Interviewer: One asparagine on this target sits in a short loop, between a strand and the proline that opens a helix. What protein is it part of?

Designer: A PqqD family protein from Candidatus Thiomargarita nelsonii, possibly just one domain of it. The binder is a nanobody. Every structure and binding outcome here comes from computation, and none from measurement.

Interviewer: The target sequence is: MKTNKPSRKSDILLQEIGNEVFLYDPSKGNLHVLNPTAILVWNQCDGEHTLTEIEENLRENFQVADEIELHSDVIEIVQNFTELGVLSNNEVING

The starting nanobody, numbered sequentially along its chain, is: QVQLVESGGGLVRTGGSLRLSCAASGSTSRINAMKWYRQAPGLQREWIATINSRGEVSYASSVEGRFTGSRENEETVYLYLNNLEPEDTAVYYCEVEPFGRLPNYWGQGTQVTVSS

Predicted starting complex, target first:
């Protein structure tokens, strides 16, 4: 019933500026830097992946060592996106 | 808040060897990869090696088994430079890629100079 399938707002863009990648929020004019691990998490925030599925994709794409527990890292990344206001609760669905 | 310190550079004759080290400190974020780059004056920065969290190392073809990367722990890596040639002269940089919404971090570099 309740799912933790984070979904990005539809108007947030990825932009490359120099050697860095940013989230651009045109409604606020803000840029937020992402490294490659955060880019993967961002791309998985499409409303179709649980945090567990995002963790598994991270582990596989970056060949993360088995003893590294990523769950708290994924939660923290998604919480940071929530705090930045770049994730939607209703925007994409209702828009 | 993350500090990167590269060290181990210096002047060496053709055919010589050096060990570079890179140590990251100050962050609580877990590190996904540590990478080595080099830059000679007037040239673009060149990727040399990536050491992932498993300690697996990938190399640029330009260093053809002459360089060996290793990971001592989560925050410290080495790059062993063997059979050095004058074209290896460059500033060598370490880059840290954390997990998360943090930028990758770069050190100030360590100079390697290979004389003939």
């Amino acid at each position: 019933m309740k799912t933790n399938k984070p979904s990005r707002k539809s108007d947030i863009l990825l932009q490359e500026i120099g050697n860095e990648v940013f989230l651009y929020d045109p409604s606020k004019g803000n840029l937020h830097v992402l490294n490659p691990t955060a880019i993967l998490v961002w791309n998985q925030c499409d409303g179709e992946h649980t945090l567990t599925e995002i963790e598994e994709n991270l582990r596989e794409n970056f060949q993360v060592a088995d003893e590294i527990e990523l769950h708290s890292d994924v939660i923290e990344i998604v919480q940071n996106f929530t705090e930045l206001g770049v994730l939607s609760n209703n925007e994409v669905i209702n828009g | 808040q993350v500090q990167l310190v590269e060290s181990g550079g210096g002047l060496v004759r053709t055919g010589g060897s050096l060990r570079l080290s890179c140590a990251a400190s100050g962050s609580t974020s877990r590190i996904n990869a540590m990478k080595w780059y080099r830059q000679a004056p007037g040239l673009q920065r060149e990727w040399i090696a990536t050491i992932n969290s498993r300690g697996e190392v990938s190399y640029a073809s330009s260093v053809e088994g002459r360089f060996t990367g290793s990971r001592e722990n989560e925050e410290t890596v080495y790059l062993y430079l063997n059979n050095l040639e004058p074209e290896d002269t460059a500033v060598y940089y370490c880059e840290v890629e954390p997990f998360g919404r943090l930028p990758n971090y770069w050190g100030q570099g360590t100079q390697v100079t290979v004389s003939s």

That is our first working design. Does N52H, in the nanobody's CDR2, weaken binding?

Designer: Yes, it is predicted to. Histidine puts a ring in place of a small amide, but neither this design nor the starting one has a reliable position on the target, so there are no contacts to explain the loss.

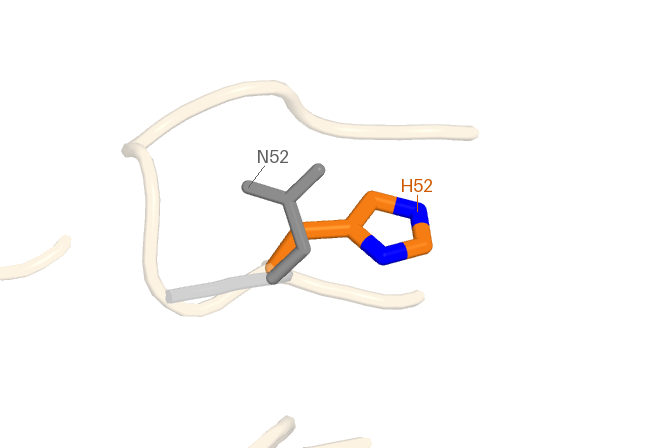
N52H, with the old binder overlaid on the new pose and no target residue near enough to draw; close-ups show old side chains in gray, new ones in orange and target residues in blue. The close-ups each come from a single predicted structure, whose polar contacts are dashed; the discussion ignores those that don't recur across predictions.

Interviewer: Is the version with R30F in CDR1, R54T in CDR2 and N104P in CDR3 a better binder?

Designer: No, a poorer one in the model. It removes two positive charges and constrains the CDR3 backbone. Its placement remains uncertain, and the three effects can't be separated.

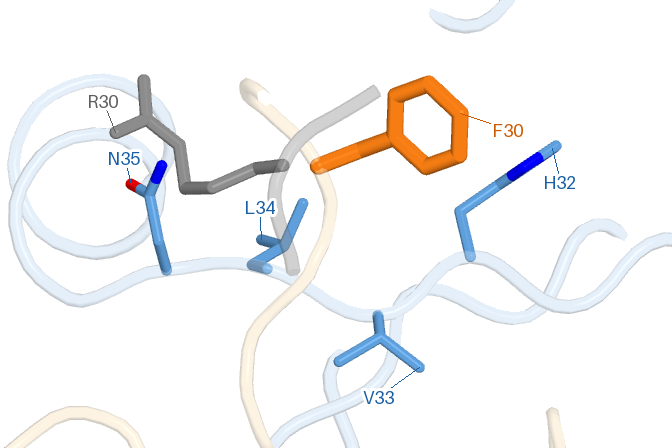
R30F near target H32, V33, L34 and N35, with the old binder overlaid on the new pose.

Interviewer: Does G100W, in CDR3, give the target a stronger partner?

Designer: No, a weaker one is predicted. The largest side chain replaces flexible glycine, and the nanobody still doesn't settle anywhere.

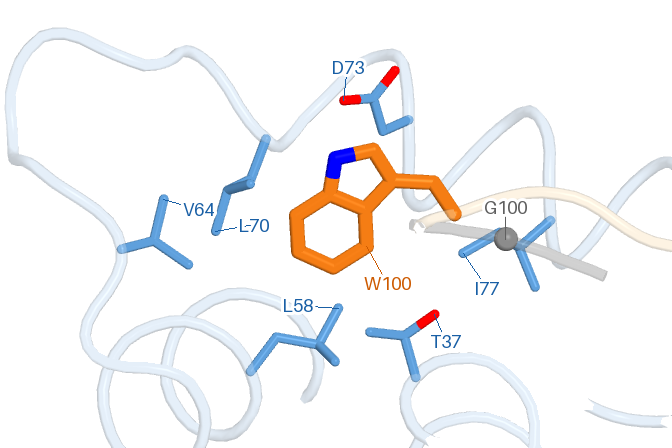
G100W with target T37, L58, V64, L70, D73 and I77.

Interviewer: Is the N32L variant, in CDR1, predicted to be the better binder?

Designer: No, predicted worse. Leucine is near asparagine in size but lacks its hydrogen-bonding amide. Without a dependable pose, I can't say whether that matters.

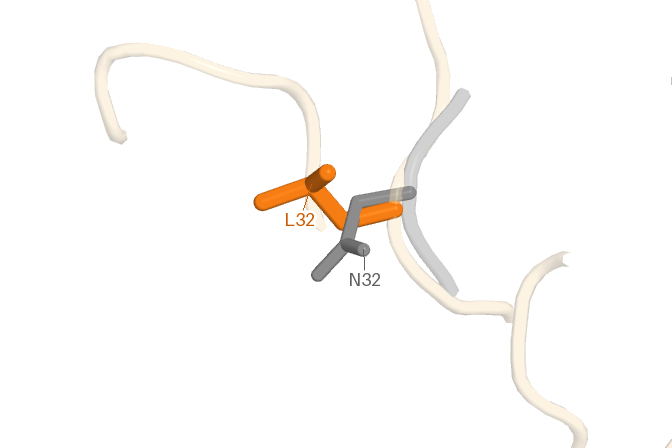
N32L, with the old binder overlaid on the new pose and no target residue in range.

Interviewer: Do R30W and N32V in CDR1, with R101V in CDR3, improve the fit?

Designer: No, modelled binding worsens. Three polar side chains become hydrophobic, and the extra greasy surface yields no defined interface.

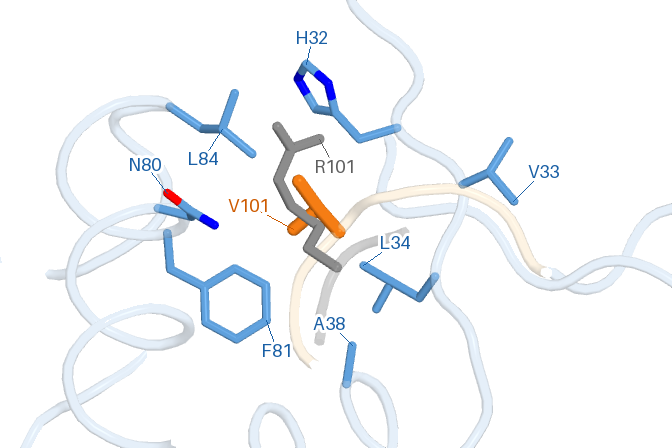
R101V with target H32, V33, L34, A38, N80, F81 and L84.

Interviewer: With T28S, S29R and M34W, all in CDR1, is binding tightened or loosened?

Designer: Loosened, going by the prediction. The loop loses a methyl group and gains a charge and a bulky ring. The docking is too uncertain to blame any one of them.

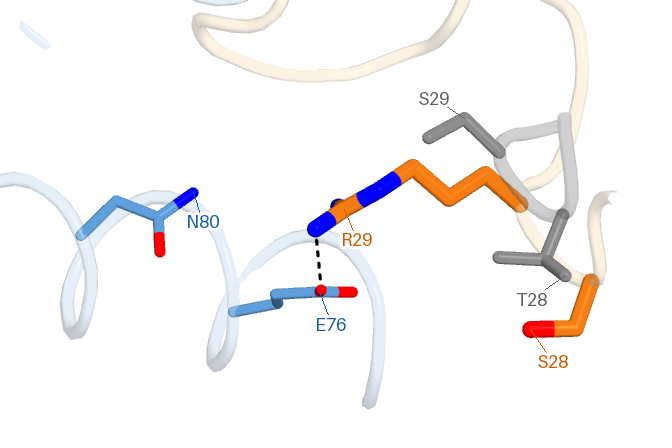
S29R and T28S with target E76 and N80.

Interviewer: Does S53Y, in CDR2, weaken binding?

Designer: Yes, the model says so. Tyrosine keeps a hydroxyl but carries it much farther out, and no trustworthy contacts emerge.

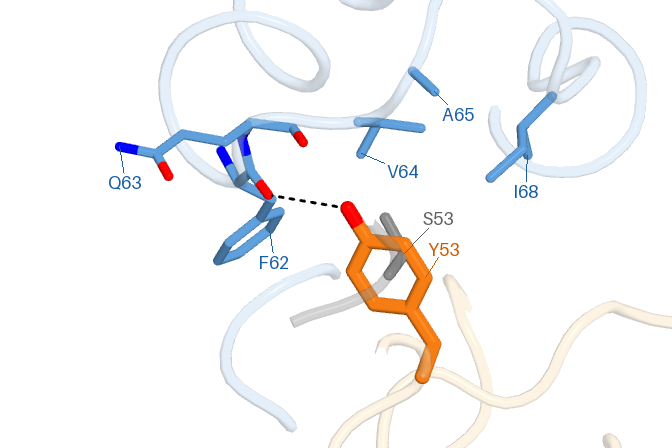
S53Y with target F62, Q63, V64, A65 and I68.

Interviewer: Is the S53D version a better binder than the working design?

Designer: No, it is predicted to be poorer, again with no clear pose. Neither a large aromatic nor a small acid improves on this serine.

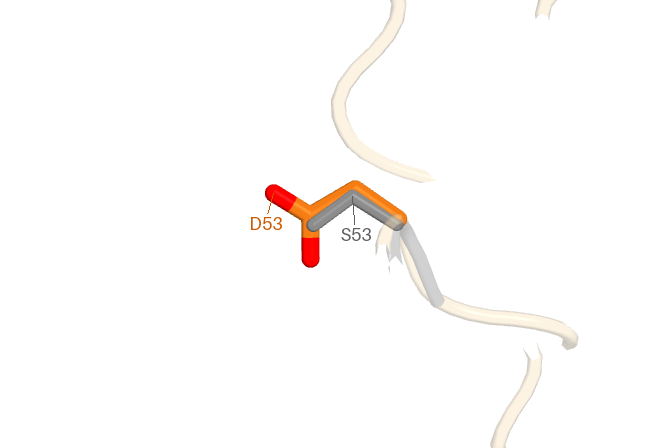
S53D, with the old binder overlaid on the new pose and no target residue close by.

Interviewer: Does P98D, in CDR3, make a stronger partner?

Designer: No, a weaker one, as computed. Aspartate frees the backbone from proline's ring and adds a negative charge, but the placement stays unresolved.

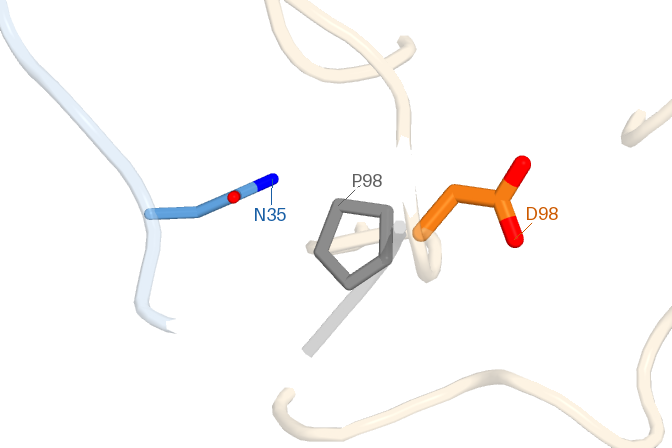
P98D with target N35.

Interviewer: Is the G100F variant predicted to bind better?

Designer: No, predicted worse. With tryptophan also losing here, the loop may need glycine's flexibility or small size, though no contacts back that inference. The starting sequence remains the working design.

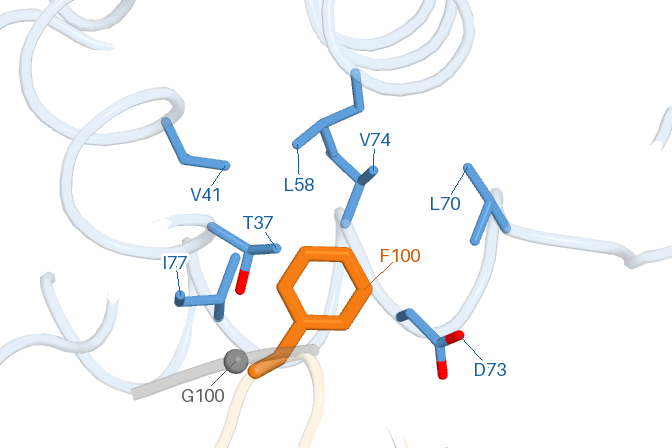
G100F with target T37, V41, L58, L70, D73, V74 and I77.

Interviewer: Do R30S in CDR1, with R54K and E56K in CDR2, improve complementarity?

Designer: Yes, predicted binding improves greatly, and a well-defined pose appears. The nanobody's S30 hydrogen-bonds to target D73, on a helix, through both backbone and side chain. Its K54 lies against the target loop Q63, V64 and A65, while K56 only grazes Q63.

A short hydroxyl side chain suits a close approach to a carboxylate, and lysine's long carbon chain can rest along a loop. Exchanging glutamate for lysine may also suit a site with several acidic residues. No substitution can take the credit alone, and all three enter the working design.

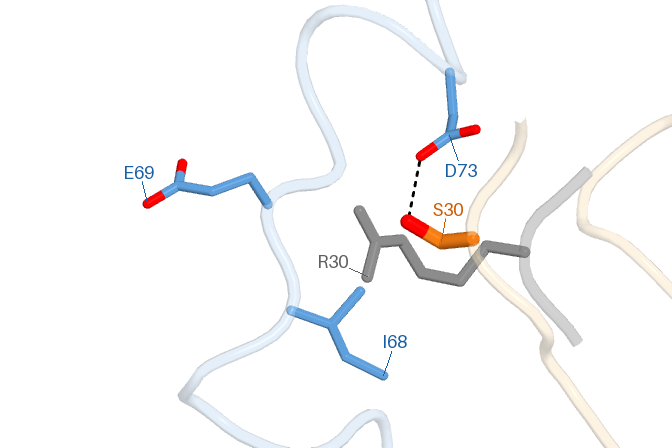
R30S with target I68, E69 and D73.

Interviewer: With P103N, in CDR3, is binding tightened or loosened?

Designer: Tightened a great deal, according to the model. The proline only brushed target N35, that loop asparagine, whereas the new N103 rests against V33 on the target's strand. Nearby, the nanobody's E97 gains contact with target N35, and its L102 with target L34 and N80. Its G100 loses a backbone hydrogen bond to target T37.

The changes spread along CDR3, so I infer that removing the rigid proline lets the loop seat itself better. P103N is carried forward.

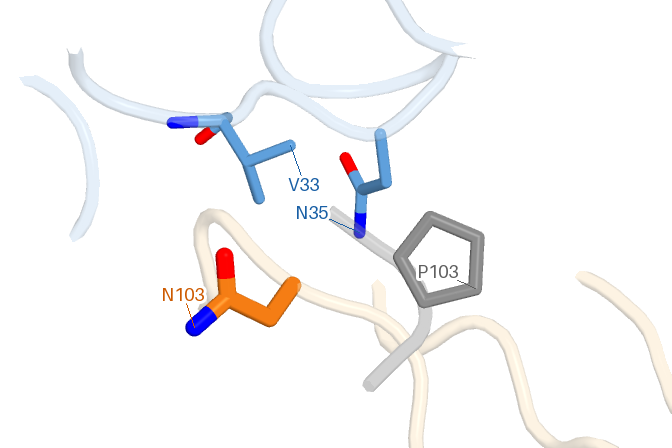
P103N with target V33 and N35, the old binder overlaid on the new pose.

Interviewer: Does P98S, in the same loop, weaken binding?

Designer: No, predicted binding looks about the same. Serine keeps proline's backbone hydrogen bond to target N35 and adds one to T37, and the neighboring nanobody F99 picks up target L58. Position 98 bonds through its main chain, which may be why the swap is tolerated. The added contacts bring no clear benefit, so the working design keeps proline.

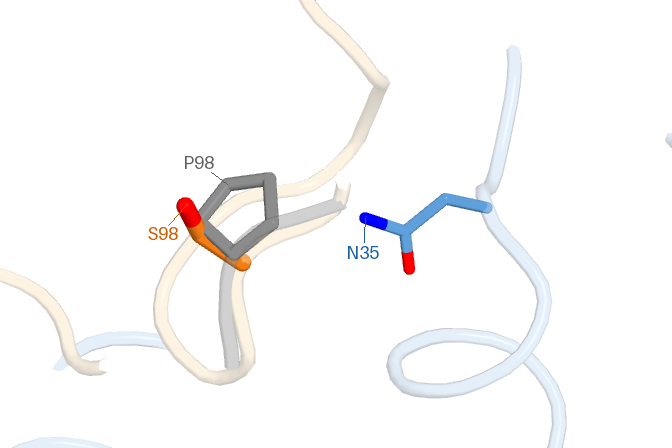
P98S with target N35.

Interviewer: Is the version with S30R and N32Y in CDR1 and K54R in CDR2 a better binder?

Designer: No, it is predicted to be far poorer, and the pose is no longer reliable. In the working design, S30 bonds to target D73, N32 sits against target F62, and K54 lies along target Q63 to A65. All three grow bulkier, so crowding is plausible. The two arginines also restore the starting residues, but their effect can't be separated from the tyrosine's. We keep none of these.

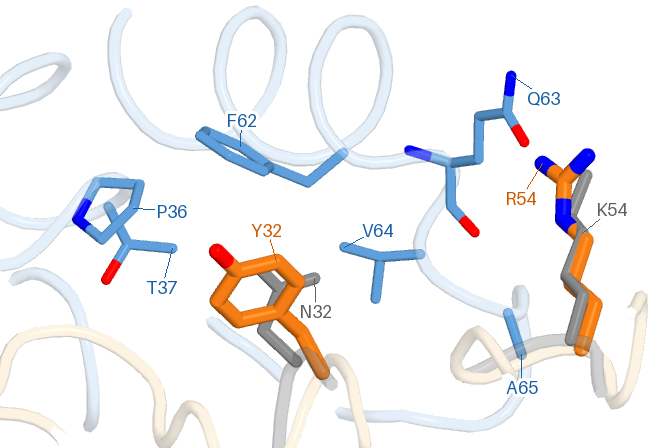
K54R and N32Y with target P36, T37, F62, Q63, V64 and A65.

Interviewer: Does L102M, in CDR3, give the target a stronger partner?

Designer: Yes, a stronger one in the prediction. Leucine touched target L34, N80 and F81. Methionine keeps L34 and F81, along with the backbone-to-backbone hydrogen bond to N35, and trades polar N80 for hydrophobic L84. Its longer, unbranched side chain probably reaches farther into this greasy patch between loop and helix.

Elsewhere, the nanobody's S30 gains a hydrogen bond to the backbone of target E69, and its N103 comes away from target V33. L102M joins the working design.

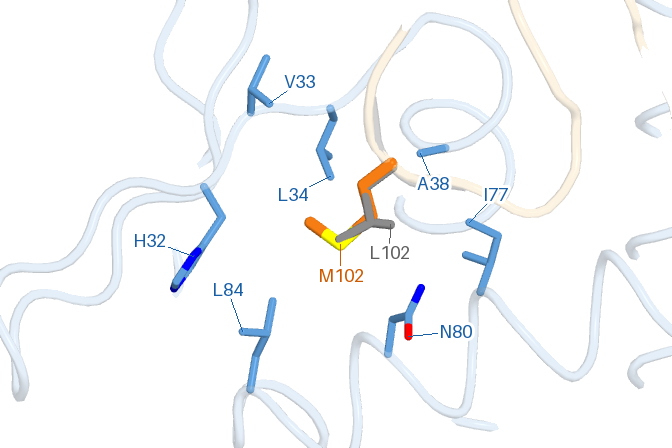
L102M with target H32, V33, L34, A38, I77, N80 and L84.

Interviewer: Is the variant with S30K and I31W in CDR1 and N103W in CDR3 predicted to bind better?

Designer: No, predicted worse. K30 keeps the bond to target E69's backbone, touches I68 and forms salt bridges with E69 and D73, but loses serine's hydrogen bonds to D73. W31 finds no lasting contact, where isoleucine just reached target I68. W103 leans on target V33, but asparagine's backbone hydrogen bond to N35 is gone.

Elsewhere, the nanobody's E97 gains hydrogen bonds to target T37, and F99 reaches target I68. Against that, its N32 leaves target T37, S53 loses a bond to A65's backbone, and K54 leaves V64. The larger side chains may shift the nanobody, costing more than the salt bridges return, though I can't single one out. The working design stands.

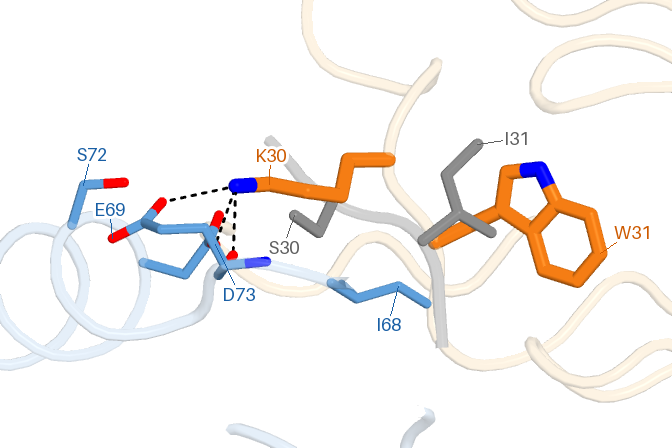
S30K and I31W with target I68, E69, S72 and D73.

Interviewer: Do N32D in CDR1, with P98F and M102L in CDR3, improve the fit?

Designer: No, computed binding worsens sharply, and the model can no longer place the nanobody with confidence. N32 had rested on target T37 and F62, P98's backbone had bonded to target N35 and T37, and M102 had filled the hydrophobic patch.

Leucine at 102 supported a good pose earlier, so suspicion falls on the other two. Aspartate may put a charge somewhere poorly suited to it, or phenylalanine may crowd the backbone bonds. This design is dropped.

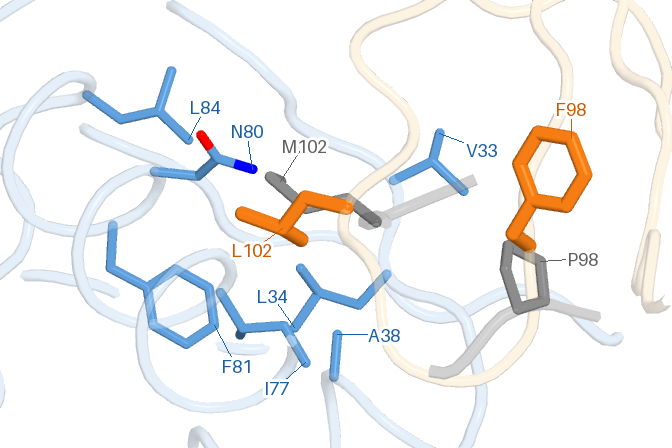
M102L and P98F with target V33, L34, A38, I77, N80, F81 and L84.

Interviewer: With N32T in CDR1, and R101Q and M102L in CDR3, is binding tightened or loosened?

Designer: Greatly loosened, by the look of the prediction, with no dependable pose. R101 had a backbone hydrogen bond to target N35 and a salt bridge to target E76, and neutral glutamine can't make that bridge. Threonine branches close to the backbone and may sit differently against target T37 and F62. Either could matter, on top of giving up methionine, so the working design is unchanged.

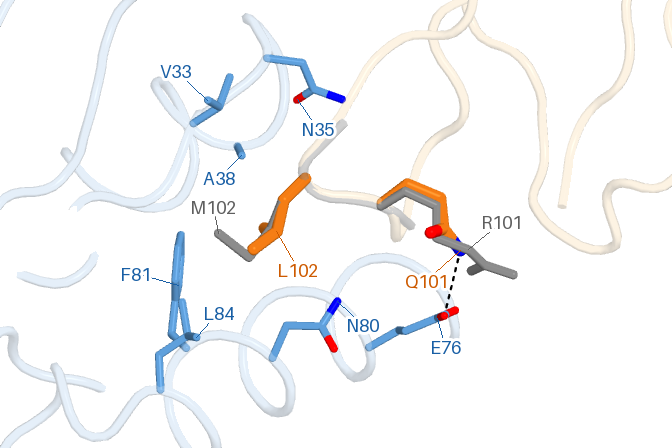
M102L and R101Q with target V33, N35, A38, E76, N80, F81 and L84.

Interviewer: Which design is best overall?

Designer: The one carrying R30S, R54K, E56K, L102M and P103N. It is predicted to bind far better than the start, with a well-defined interface.

Its sequence is: QVQLVESGGGLVRTGGSLRLSCAASGSTSSINAMKWYRQAPGLQREWIATINSKGKVSYASSVEGRFTGSRENEETVYLYLNNLEPEDTAVYYCEVEPFGRMNNYWGQGTQVTVSS

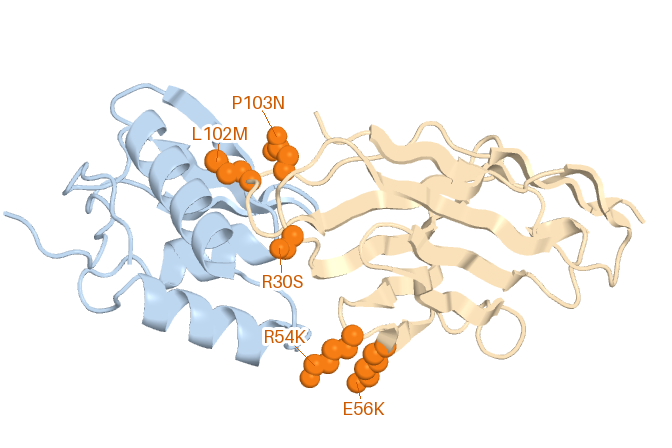
The whole final complex, with the target in pale blue, the binder in pale orange and side chains that differ from the start as orange spheres.

Interviewer: What does this target want from a binder?

Designer: The predictions favor a CDR3 that wraps around target N35, hydrogen-bonding through the backbone at nanobody positions 98, 101, 102 and 103, with another bond from N104. Asparagine at 103 does much better than proline, while 98 accepts proline or serine.

Hydrophobic side chains flank those bonds. At 102, flexible methionine is favored over leucine against target L34, F81 and L84. The nanobody's F99, which is never varied, lies against target T37, V64, L70 and D73. Its R101 supplies a positive charge for target E76.

The other loops hold the far side of the site. The favored arrangement has a small hydroxyl at 30 for target E69 and D73, asparagine at 32 against target T37 and F62, serine at 53 bonding to target A65's backbone, and lysine at 54 along target Q63 to A65.

The predictions argue against aromatics at 53 and 100 and acids at 53 and 98, though those results come without a reliable pose. They also suggest caution with long side chains at 30 and with replacing N32 or R101, though at the established interface those changes come only in combination. Every design that loses that interface alters N32.